# Shaping a minibinder against a Bacillota dUTPase

The target is a dUTPase from Bacillota.

Target sequence: MNINRLFDMQRALDLHIETEHQLTEENLFDRKILALLVELGELANETRCFKFWSQKPASEPAVILEEFVDGVHFILSLGIECGFGESAAIEPQEKGESLSHQFLNLYHLIDTFKASRTLEDFNVLLGAYISLAEMLGFSEEQIERAYVEKNEVNYERQRQGY

Starting binder sequence: NRSDENDATYRRMSAEYFALMRALAATAERLGRDSPAYAVVARRLGRVQRARDRFKRRHMRPWDD

Backbone model:
């Protein structure tokens, strides 16, 4: 199961990070929500979809994919923080009318999930984020491969203190 | 022009960074995280990652474009 594999990997990474920083007993929900909000903005910046004043094209697909995967990391980490790791599912979502609409909807869904902390709202958020990947032209295989590679980098950074 | 040259430079740095990410993951799987080969890749990845991040901060500010 694609999503279950990613949850298993994220759980090991989160434990590694939290143990290294002596945070295993801390409530990290609010900081993880803020990190996801920041990451969504960084991803939007790479797409340049909102920059009506500029003709500059979006960043290269690999650069966009790297930023997208950082958002996957935080969403999975939030699911683990809430105890959803075995029950979570990608709830299918309609694609937005444009990239800008999809980003705005994602910000709304993050706020909704933050307020409720329910599995239902988590699954909708996860599904909407995956719909964004399809709009950006990424397959599930590309996302999973990029996640696995970035997970190793994140693990090494903590081990060496970068 | 200078903006195009900066984009090309960042593209080259990104390609090297992504290749090293793939190599790190592959080396971890094949030889383990404690192997000398892993340590070599990890050091090079760290240097390239920091150089790439520094270049973006100095030359690719969103507002100035």
């Amino acid at each position: 199961m694609n999503i279950n594999r990613l949850f298993d990997m994220q759980r090991a990474l989160d434990l590694h990070i939290e143990t290294e920083h002596q945070l295993t007993e801390e409530n990290l929900f609010d900081r993880k929500i803020l990190a996801l909000l920041v990451e969504l903005g960084e991803l939007a910046n790479e797409t340049r979809c909102f920059k009506f004043w500029s003709q500059k094209p979006a960043s290269e697909p690999a650069v966009i994919l790297e930023e997208f995967v950082d958002g996957v990391h935080f969403i999975l980490s939030l699911g683990i923080e809430c105890g959803f790791g075995e029950s979570a599912a990608i709830e299918p979502q309609e694609k937005g009318e444009s990239l800008s609409h999809q980003f705005l909807n994602l910000y709304h869904l993050i706020d909704t999930f933050k307020a409720s902390r329910t599995l239902e709202d988590f699954n909708v958020l996860l599904g909407a984020y995956i719909s964004l990947a399809e709009m950006l032209g990424f397959s599930e295989e590309q996302i999973e491969r990029a996640y696995v590679e970035k997970n190793e980098v994140n693990y090494e950074r903590q081990r060496q203190g970068y | 022009n200078r903006s195009d040259e900066n984009d090309a430079t960042y593209r080259r740095m990104s390609a090297e960074y992504f290749a090293l990410m793939r190599a790190l993951a592959a080396t971890a799987e094949r030889l383990g995280r404690d192997s000398p080969a892993y340590a070599v890749v990890a050091r090079r990845l760290g240097r390239v990652q920091r150089a790439r991040d520094r270049f973006k901060r100095r030359h690719m500010r969103p507002w100035d474009d």

All structures and outcomes here are computed predictions, and none has been tested by experiment.

## The first helix and its neighbors

Design 1 changes binder Ala25 to Trp, Ala28 to Arg and Gln49 to Ser; its predicted classification is strongly affinity-enhancing. On the first helix, Ala25 touches only target Glu149 and Glu152, whereas the broad Trp ring also reaches Met9 and Val148. Arg28 adds a salt bridge to target Glu152. On the second helix, Ser49 trades a glancing contact with target Arg157 for packing against Tyr162. Nonpolar burial and charge pairing probably outweigh the packing that binder Leu24 and Tyr38 lose on target Glu156. This design becomes the baseline.

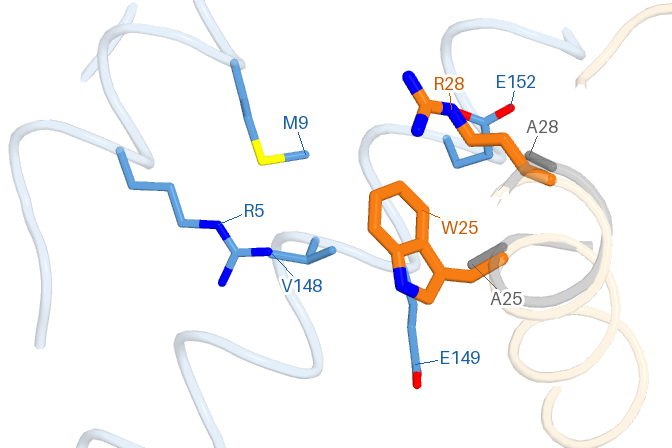
Ala25 to Trp and Ala28 to Arg, with old side chains gray, new ones orange, and target Arg5, Met9, Val148, Glu149 and Glu152 blue. Each close-up shows one of several predicted models, with close polar atoms joined by dashes; the discussion ignores those that don't recur across predictions.

Introduce Trp25 to Phe, Arg52 to Gln and Asp65 to Glu, and design 2 shows a steep decline in predicted binding. The smaller ring keeps target Val148 and Glu149 but loses Met9 and Glu152. Neutral Gln52 gives up the salt bridge to target Glu66, and the binder's last residue loses its backbone hydrogen bond to target Arg48. Any of these losses could contribute.

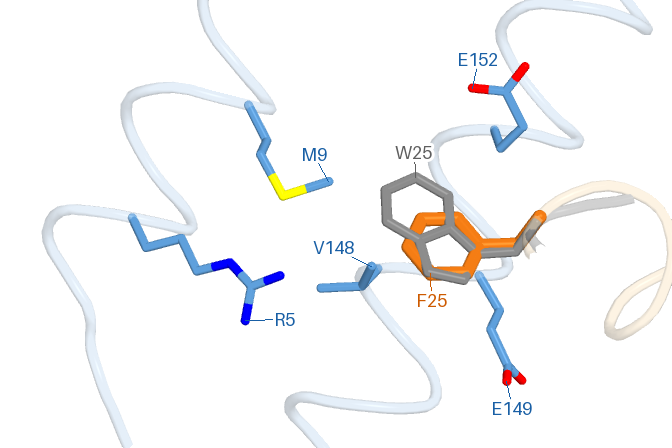
Trp25 to Phe, with target Met9, Val148, Glu149 and Glu152.

If Met21 to Ala, Arg43 to Gln and Asp53 to Val are made, as in design 3, the binder is expected to bind far worse. In the baseline, Met21 lies against target Glu149, Lys150 and Val153, while Arg43 and Asp53 graze target Gln160 and Arg157, respectively. The variant cannot be placed reliably on the target, so its contacts cannot tell us which change matters.

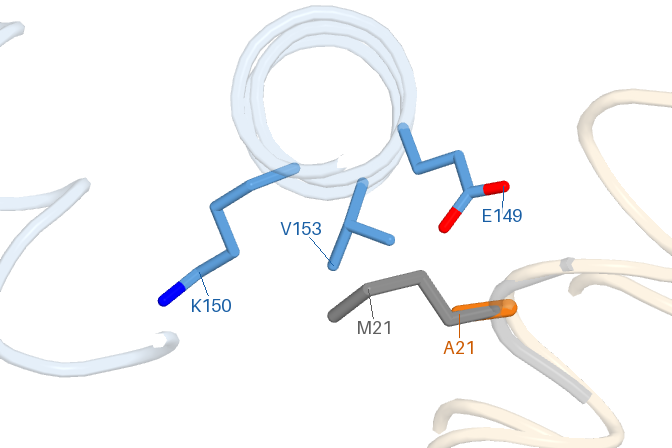
Met21 to Ala, overlaid on the baseline pose, with target Glu149, Lys150 and Val153.

Design 4 carries Arg43 to Thr and Asp53 to Trp; the binder is now predicted to bind much less readily. Thr43 grazes target Gln160 as Arg did, Trp53 finds no stable partner, and the binder shifts position. Replacing a small acid near target Arg157 with a bulky ring may disturb the fit, although that change is not isolated.

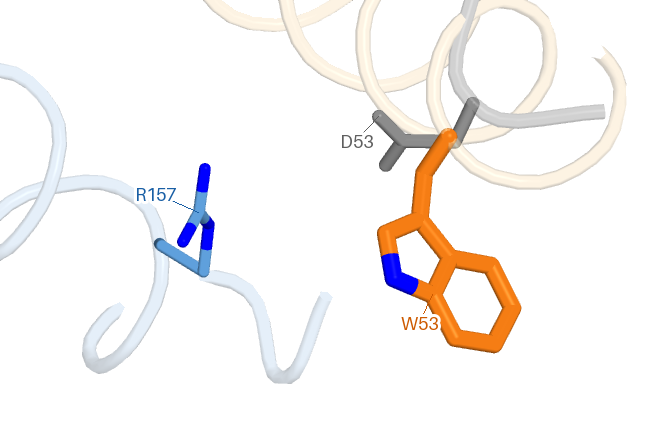
Asp53 to Trp, with target Arg157.

Put simply, Asn1 to Asp, Met21 to Gln and Trp25 to Ala make design 5 stick less tightly in the prediction. Residue 1 has no steady contact either way. Gln21 loses target Lys150, Ala25 retains only target Glu149, and binder Tyr17 loses its hydrogen bond to target Glu66. Uncovering the nonpolar patch beneath the Trp ring is a plausible cost.

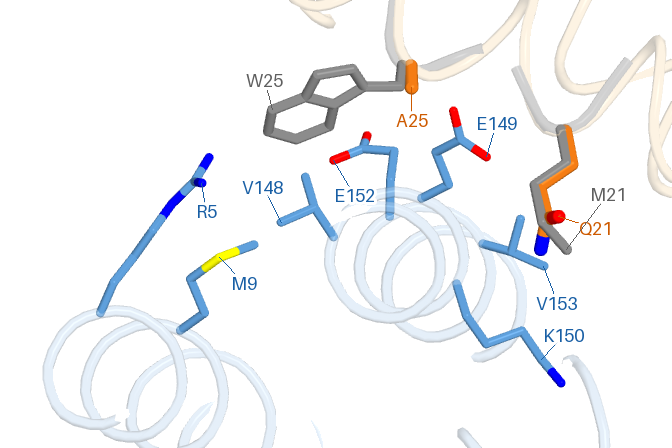
Met21 to Gln and Trp25 to Ala, with target Met9, Val148, Glu149, Lys150 and Val153.

Predicted affinity for design 6, with Asp7 to Gln, Met21 to Tyr and Arg43 to His, goes down. Tyr21 keeps the packing partners of Met, and His43 stays at the fringe of target Gln160. The clearest loss is the salt bridge from Asp7 to target Lys56. Binder Asp4 takes over that partner, but this and other new contacts apparently do not compensate.

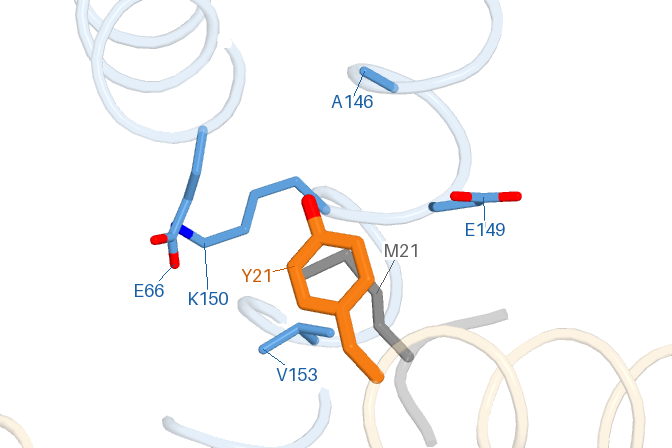
Met21 to Tyr, with target Glu66, Ala146, Glu149, Lys150 and Val153.

## The second helix

Design 7 changes Asn1 to Ser and Gly46 to Val; its predicted classification is affinity-enhancing. Gly46 only skims target Gln160 and Tyr162, whereas Val rests against Arg157 and Gln160. Long polar side chains have carbon stems that can support a small hydrophobic group, and replacing Gly may also steady the helix. Since residue 1 still lacks a partner, Val46 is the likelier contributor. Both changes enter the baseline.

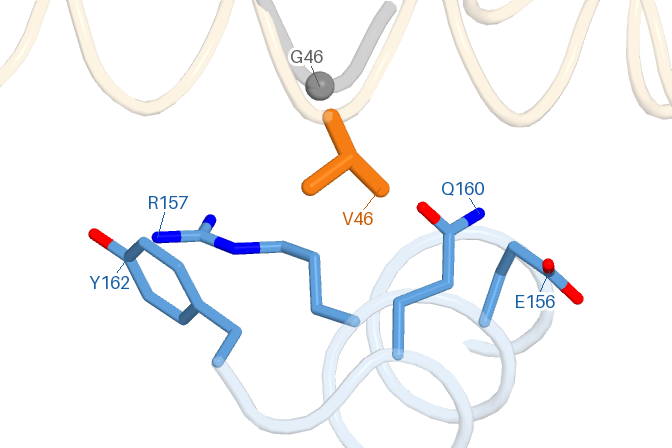
Gly46 to Val, with target Glu156, Arg157, Gln160 and Tyr162.

Introduce Tyr10 to Ile and Arg52 to Lys into this new baseline, and design 8 shows a decline in predicted binding. On the first helix, Ile10 loses the ring's contact with target Val63. On the second, Lys52 keeps the positive charge but not the salt bridge to target Glu66, perhaps because it lacks the reach of Arg.

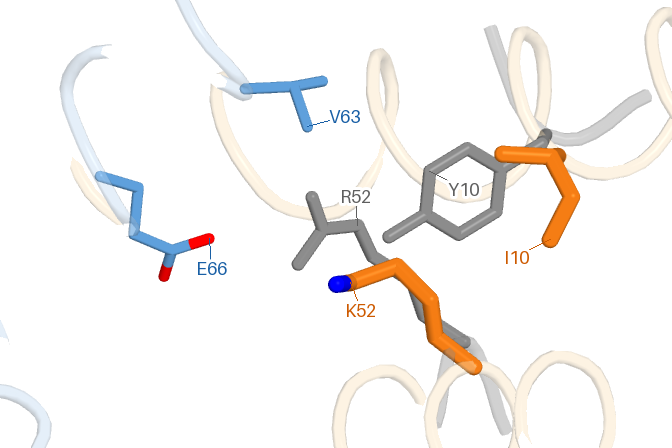
Arg52 to Lys and Tyr10 to Ile, with target Val63 and Glu66.

## Around target Glu149 and Glu152

If Trp25 to Ala and Arg28 to Ala are made, design 9 is expected to bind far worse. Ala25 keeps target Glu149 but loses Val148 and Glu152, while Ala28 touches Glu152 without pairing with its charge. A backbone hydrogen bond between binder Ala42 and target Gln160 also disappears. This reversal supports the value of Trp25 and Arg28 together, without dividing the credit.

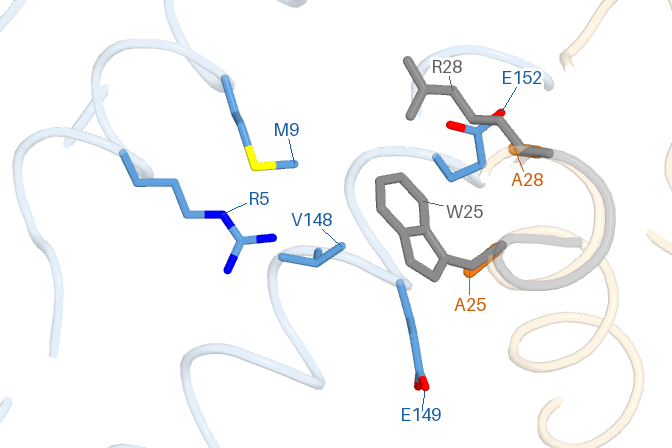
Trp25 to Ala and Arg28 to Ala, with target Met9, Val148, Glu149 and Glu152.

Design 10 carries Trp25 to Ala, Val46 to Gly and Met60 to Leu; the modelled binder now binds less readily. Position 25 again retains only target Glu149, and Gly46 gives up the packing against target Arg157 and Gln160. Loop residue 60 has no lasting contact in either form. Thinner packing on both helices probably explains the decline, even though binder Ser49 picks up target Tyr162.

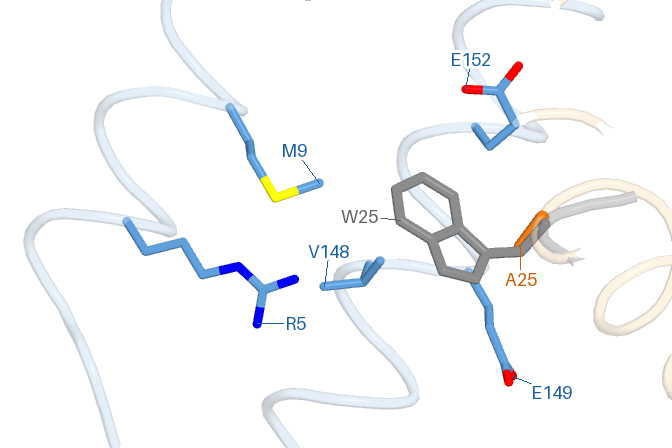
Trp25 to Ala, with target Met9, Val148, Glu149 and Glu152.

## The connecting loop and the flanking helices

Asp7 to Trp and Arg33 to Trp make design 11 stick much less tightly in the prediction. Trp7 lies against target Arg48 and Lys56 but forfeits the salt bridge to Lys56. In the loop, Arg33 pairs with target Glu152 and leans on Tyr155; Trp33 merely rests on Glu152. Binder Arg50 also comes close to the like charge of target Arg157. Added bulk seems a poor exchange for matched charges here.

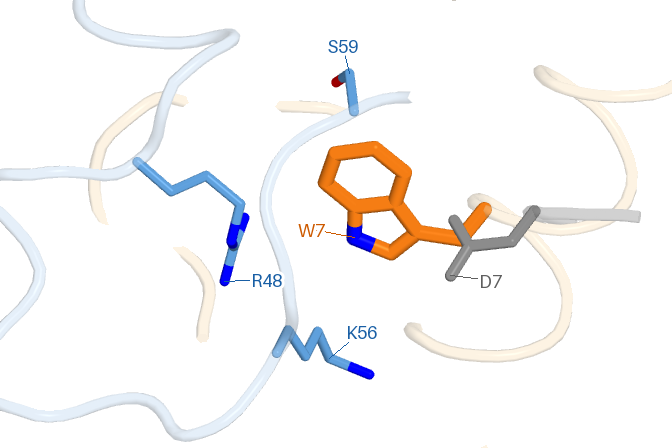
Asp7 to Trp, with target Arg48, Lys56 and Ser59.

Predicted affinity for design 12, with Trp25 to Lys, Arg28 to Lys and Arg33 to Trp, goes down. Lys25 and Lys28 form salt bridges to target Glu149 and Glu152, respectively, but neither packs as its predecessor does, and Trp33 has no stable contact. Charge pairing alone appears insufficient to replace what is lost.

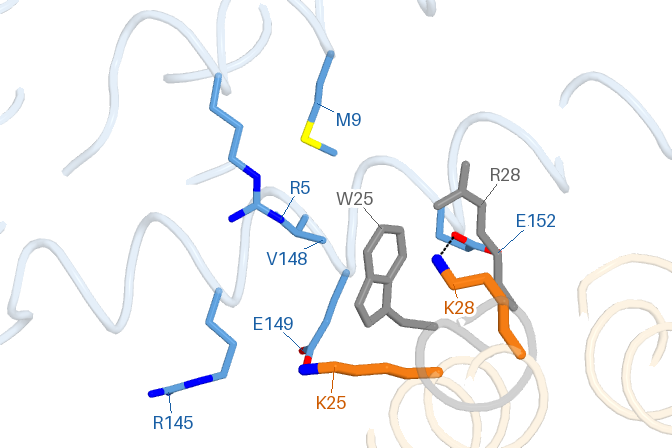
Trp25 to Lys and Arg28 to Lys, with target Arg145, Val148, Glu149 and Glu152.

Design 13 changes Arg33 to Lys, Ala42 to Arg and Arg50 to Lys; its predicted classification is strongly affinity-reducing. Lys33 loses target Tyr155 and scarcely reaches Glu152. Arg42 gains a salt bridge to target Glu156 but sits near the target's positive Arg159, which may offset the gain. Binder positions 42 and 50 both lose their hydrogen bonds with target Gln160.

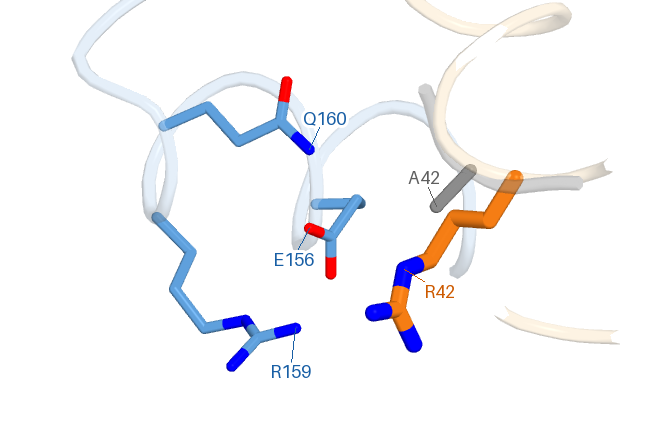
Ala42 to Arg, with target Glu156, Arg159 and Gln160.

Introduce Arg28 to Asn and Arg33 to Lys, and the result in design 14 is a large decline in predicted binding. Short, neutral Asn28 loses target Glu152. Lys33 does pair with that acid this time, but misses target Tyr155. Binder Trp25 also slips off target Glu152, and binder Arg11 loses its salt bridge to target Glu60, suggesting that the disturbance spreads.

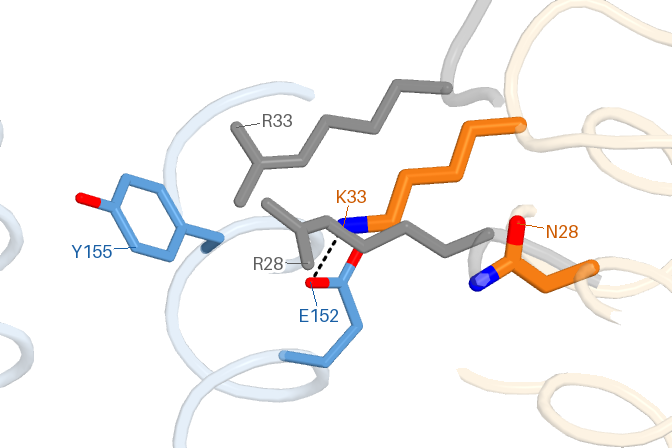
Arg33 to Lys and Arg28 to Asn, with target Glu152 and Tyr155.

If Met21 to Ser, Trp25 to Arg and Arg43 to Glu are made, design 15 is expected to bind far worse. Ser21 only brushes target Glu149 and Val153, and position 43 remains peripheral. Arg25 pairs with target Glu149, but sacrifices the ring's packing and approaches target Arg145. Lost packing and repulsion may together outweigh the new bridge.

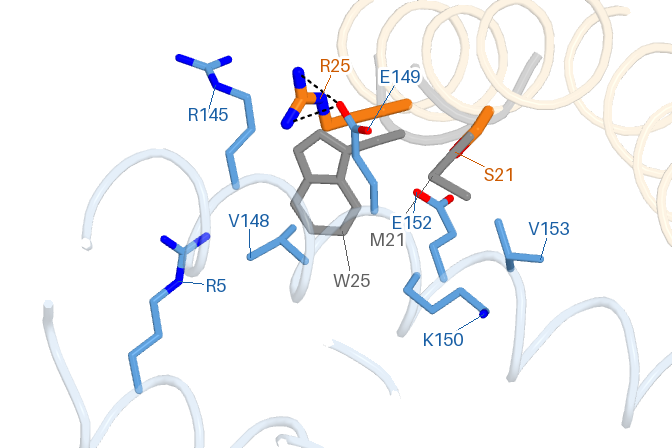
Trp25 to Arg and Met21 to Ser, with target Arg145, Val148, Glu149 and Val153.

Design 16 carries Ser1 to Asn, Arg28 to Ala and Leu31 to Glu; the binder is now predicted to bind much less readily. Positions 1 and 31 have no steady target partner before or after. Ala28 loses the salt bridge and most contact with target Glu152, a likely cost. Further away, binder Tyr17 and Val46 lose packing against target Glu66 and Arg157, respectively.

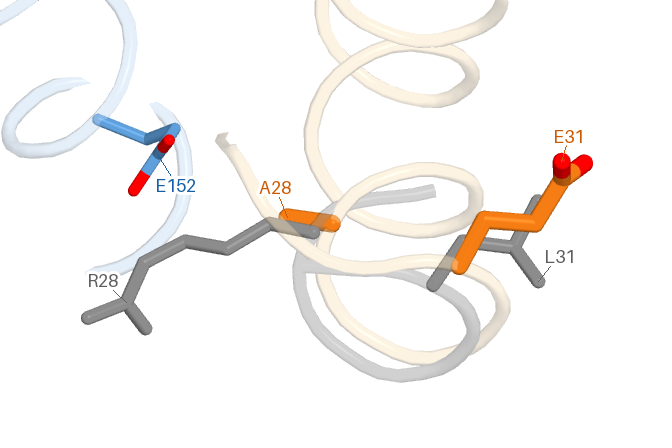
Arg28 to Ala and Leu31 to Glu, with target Glu152.

Predicted affinity for design 17, with Arg11 to Phe and Arg33 to Leu, falls sharply. Phe11 still lies against target Glu60 but cannot pair with its charge. Leu33 hardly reaches target Glu152 and loses Tyr155. Hydrophobic side chains seem unable to stand in for this pair of arginines opposite acidic residues.

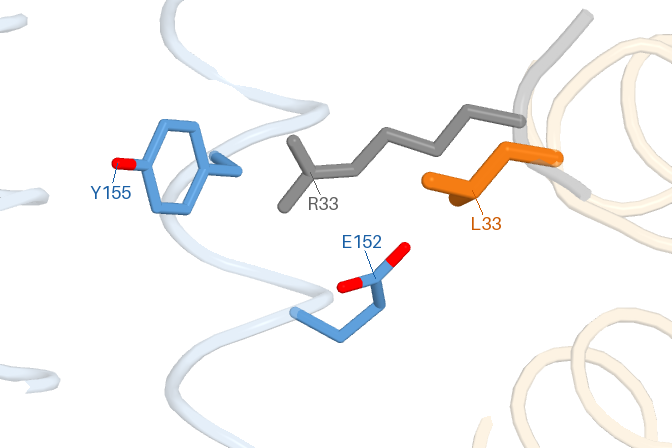
Arg33 to Leu, with target Glu152 and Tyr155.

## The middle of the first helix

Put simply, Phe18 to Tyr, Arg22 to Lys and Arg33 to Phe make design 18 stick far less tightly in the prediction. Tyr18 keeps the ring's packing and adds hydrogen bonds to target Glu66 and the Ala62 backbone, but binder Tyr17 loses its hold on Glu66. Lys22 drops faint contacts with target Arg145 and Glu149. Phe33 releases target Glu152 and Tyr155, plausibly the main cost.

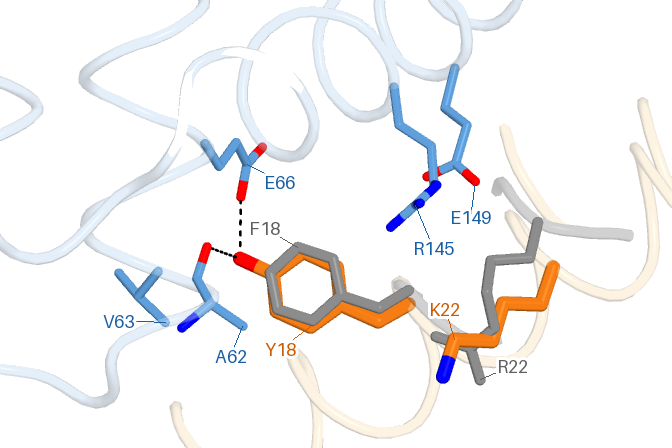
Phe18 to Tyr and Arg22 to Lys, with target Ala62, Val63, Glu66, Arg145 and Glu149.

Design 19 changes Met21 to Ala and Ala39 to Arg; its predicted classification is affinity-enhancing. Ala21 loses target Lys150 and only skims Glu149 and Val153, while position 39, on the second helix, has no stable contact either way. Binder Arg22 now packs against target Glu149 as binder Trp25 leaves it. These contacts do not explain the gain. Still, Ala21 is tolerated here, which suggests that the other changes in design 3 contribute to its decline. Both changes are kept.

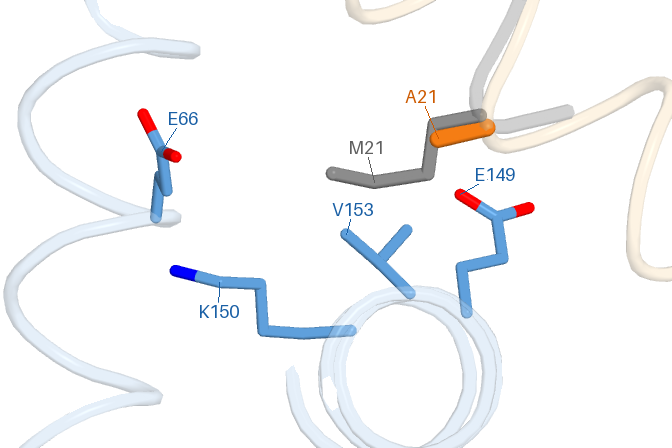
Met21 to Ala, with target Glu66, Glu149, Lys150 and Val153.

## The interface as a whole

Design 19 is the best overall, with a confidently modelled interface and far better predicted binding than the start. It carries Asn1 to Ser, Met21 to Ala, Ala25 to Trp, Ala28 to Arg, Ala39 to Arg, Gly46 to Val and Gln49 to Ser.

Final binder sequence: SRSDENDATYRRMSAEYFALARALWATRERLGRDSPAYRVVARRLVRVSRARDRFKRRHMRPWDD

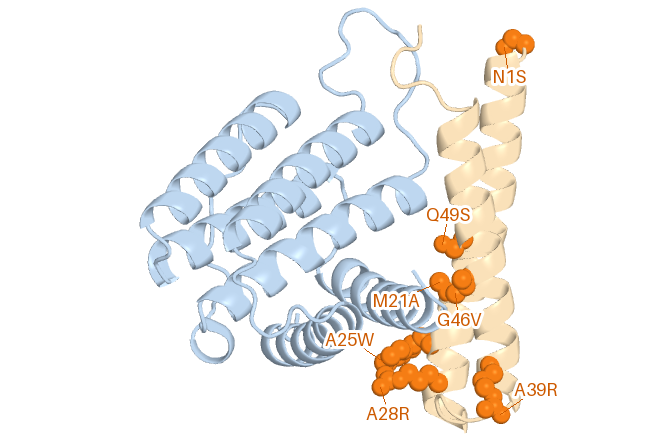
The final complex, with the target pale blue, the binder pale orange and side chains that differ from the start as orange spheres.

Because changes always come in groups, preferences at single positions are inferences. Above all, the predictions favor combining packing with charge pairing around target Glu152. Binder Trp25 supplies a large ring over target Met9 and Val148, while binder Arg28 and Arg33 pair with Glu152, the latter also resting on target Tyr155. On the second helix, they favor a compact hydrophobic residue, Val46, against target Arg157 and Gln160.

Elsewhere, they favor keeping binder Asp7, Arg11 and Arg52 opposite target Lys56, Glu60 and Glu66, respectively, along with binder Asp53, which pairs with target Arg157 in the final model. Binder position 21 can be small, at least alongside Arg39.

The predictions disfavor shrinking Trp25, replacing salt-bridging residues with neutral ones, and assuming that Lys can substitute for Arg. They also argue against new positive charges near target Arg145 or Arg159, even where a neighboring acid offers a salt bridge.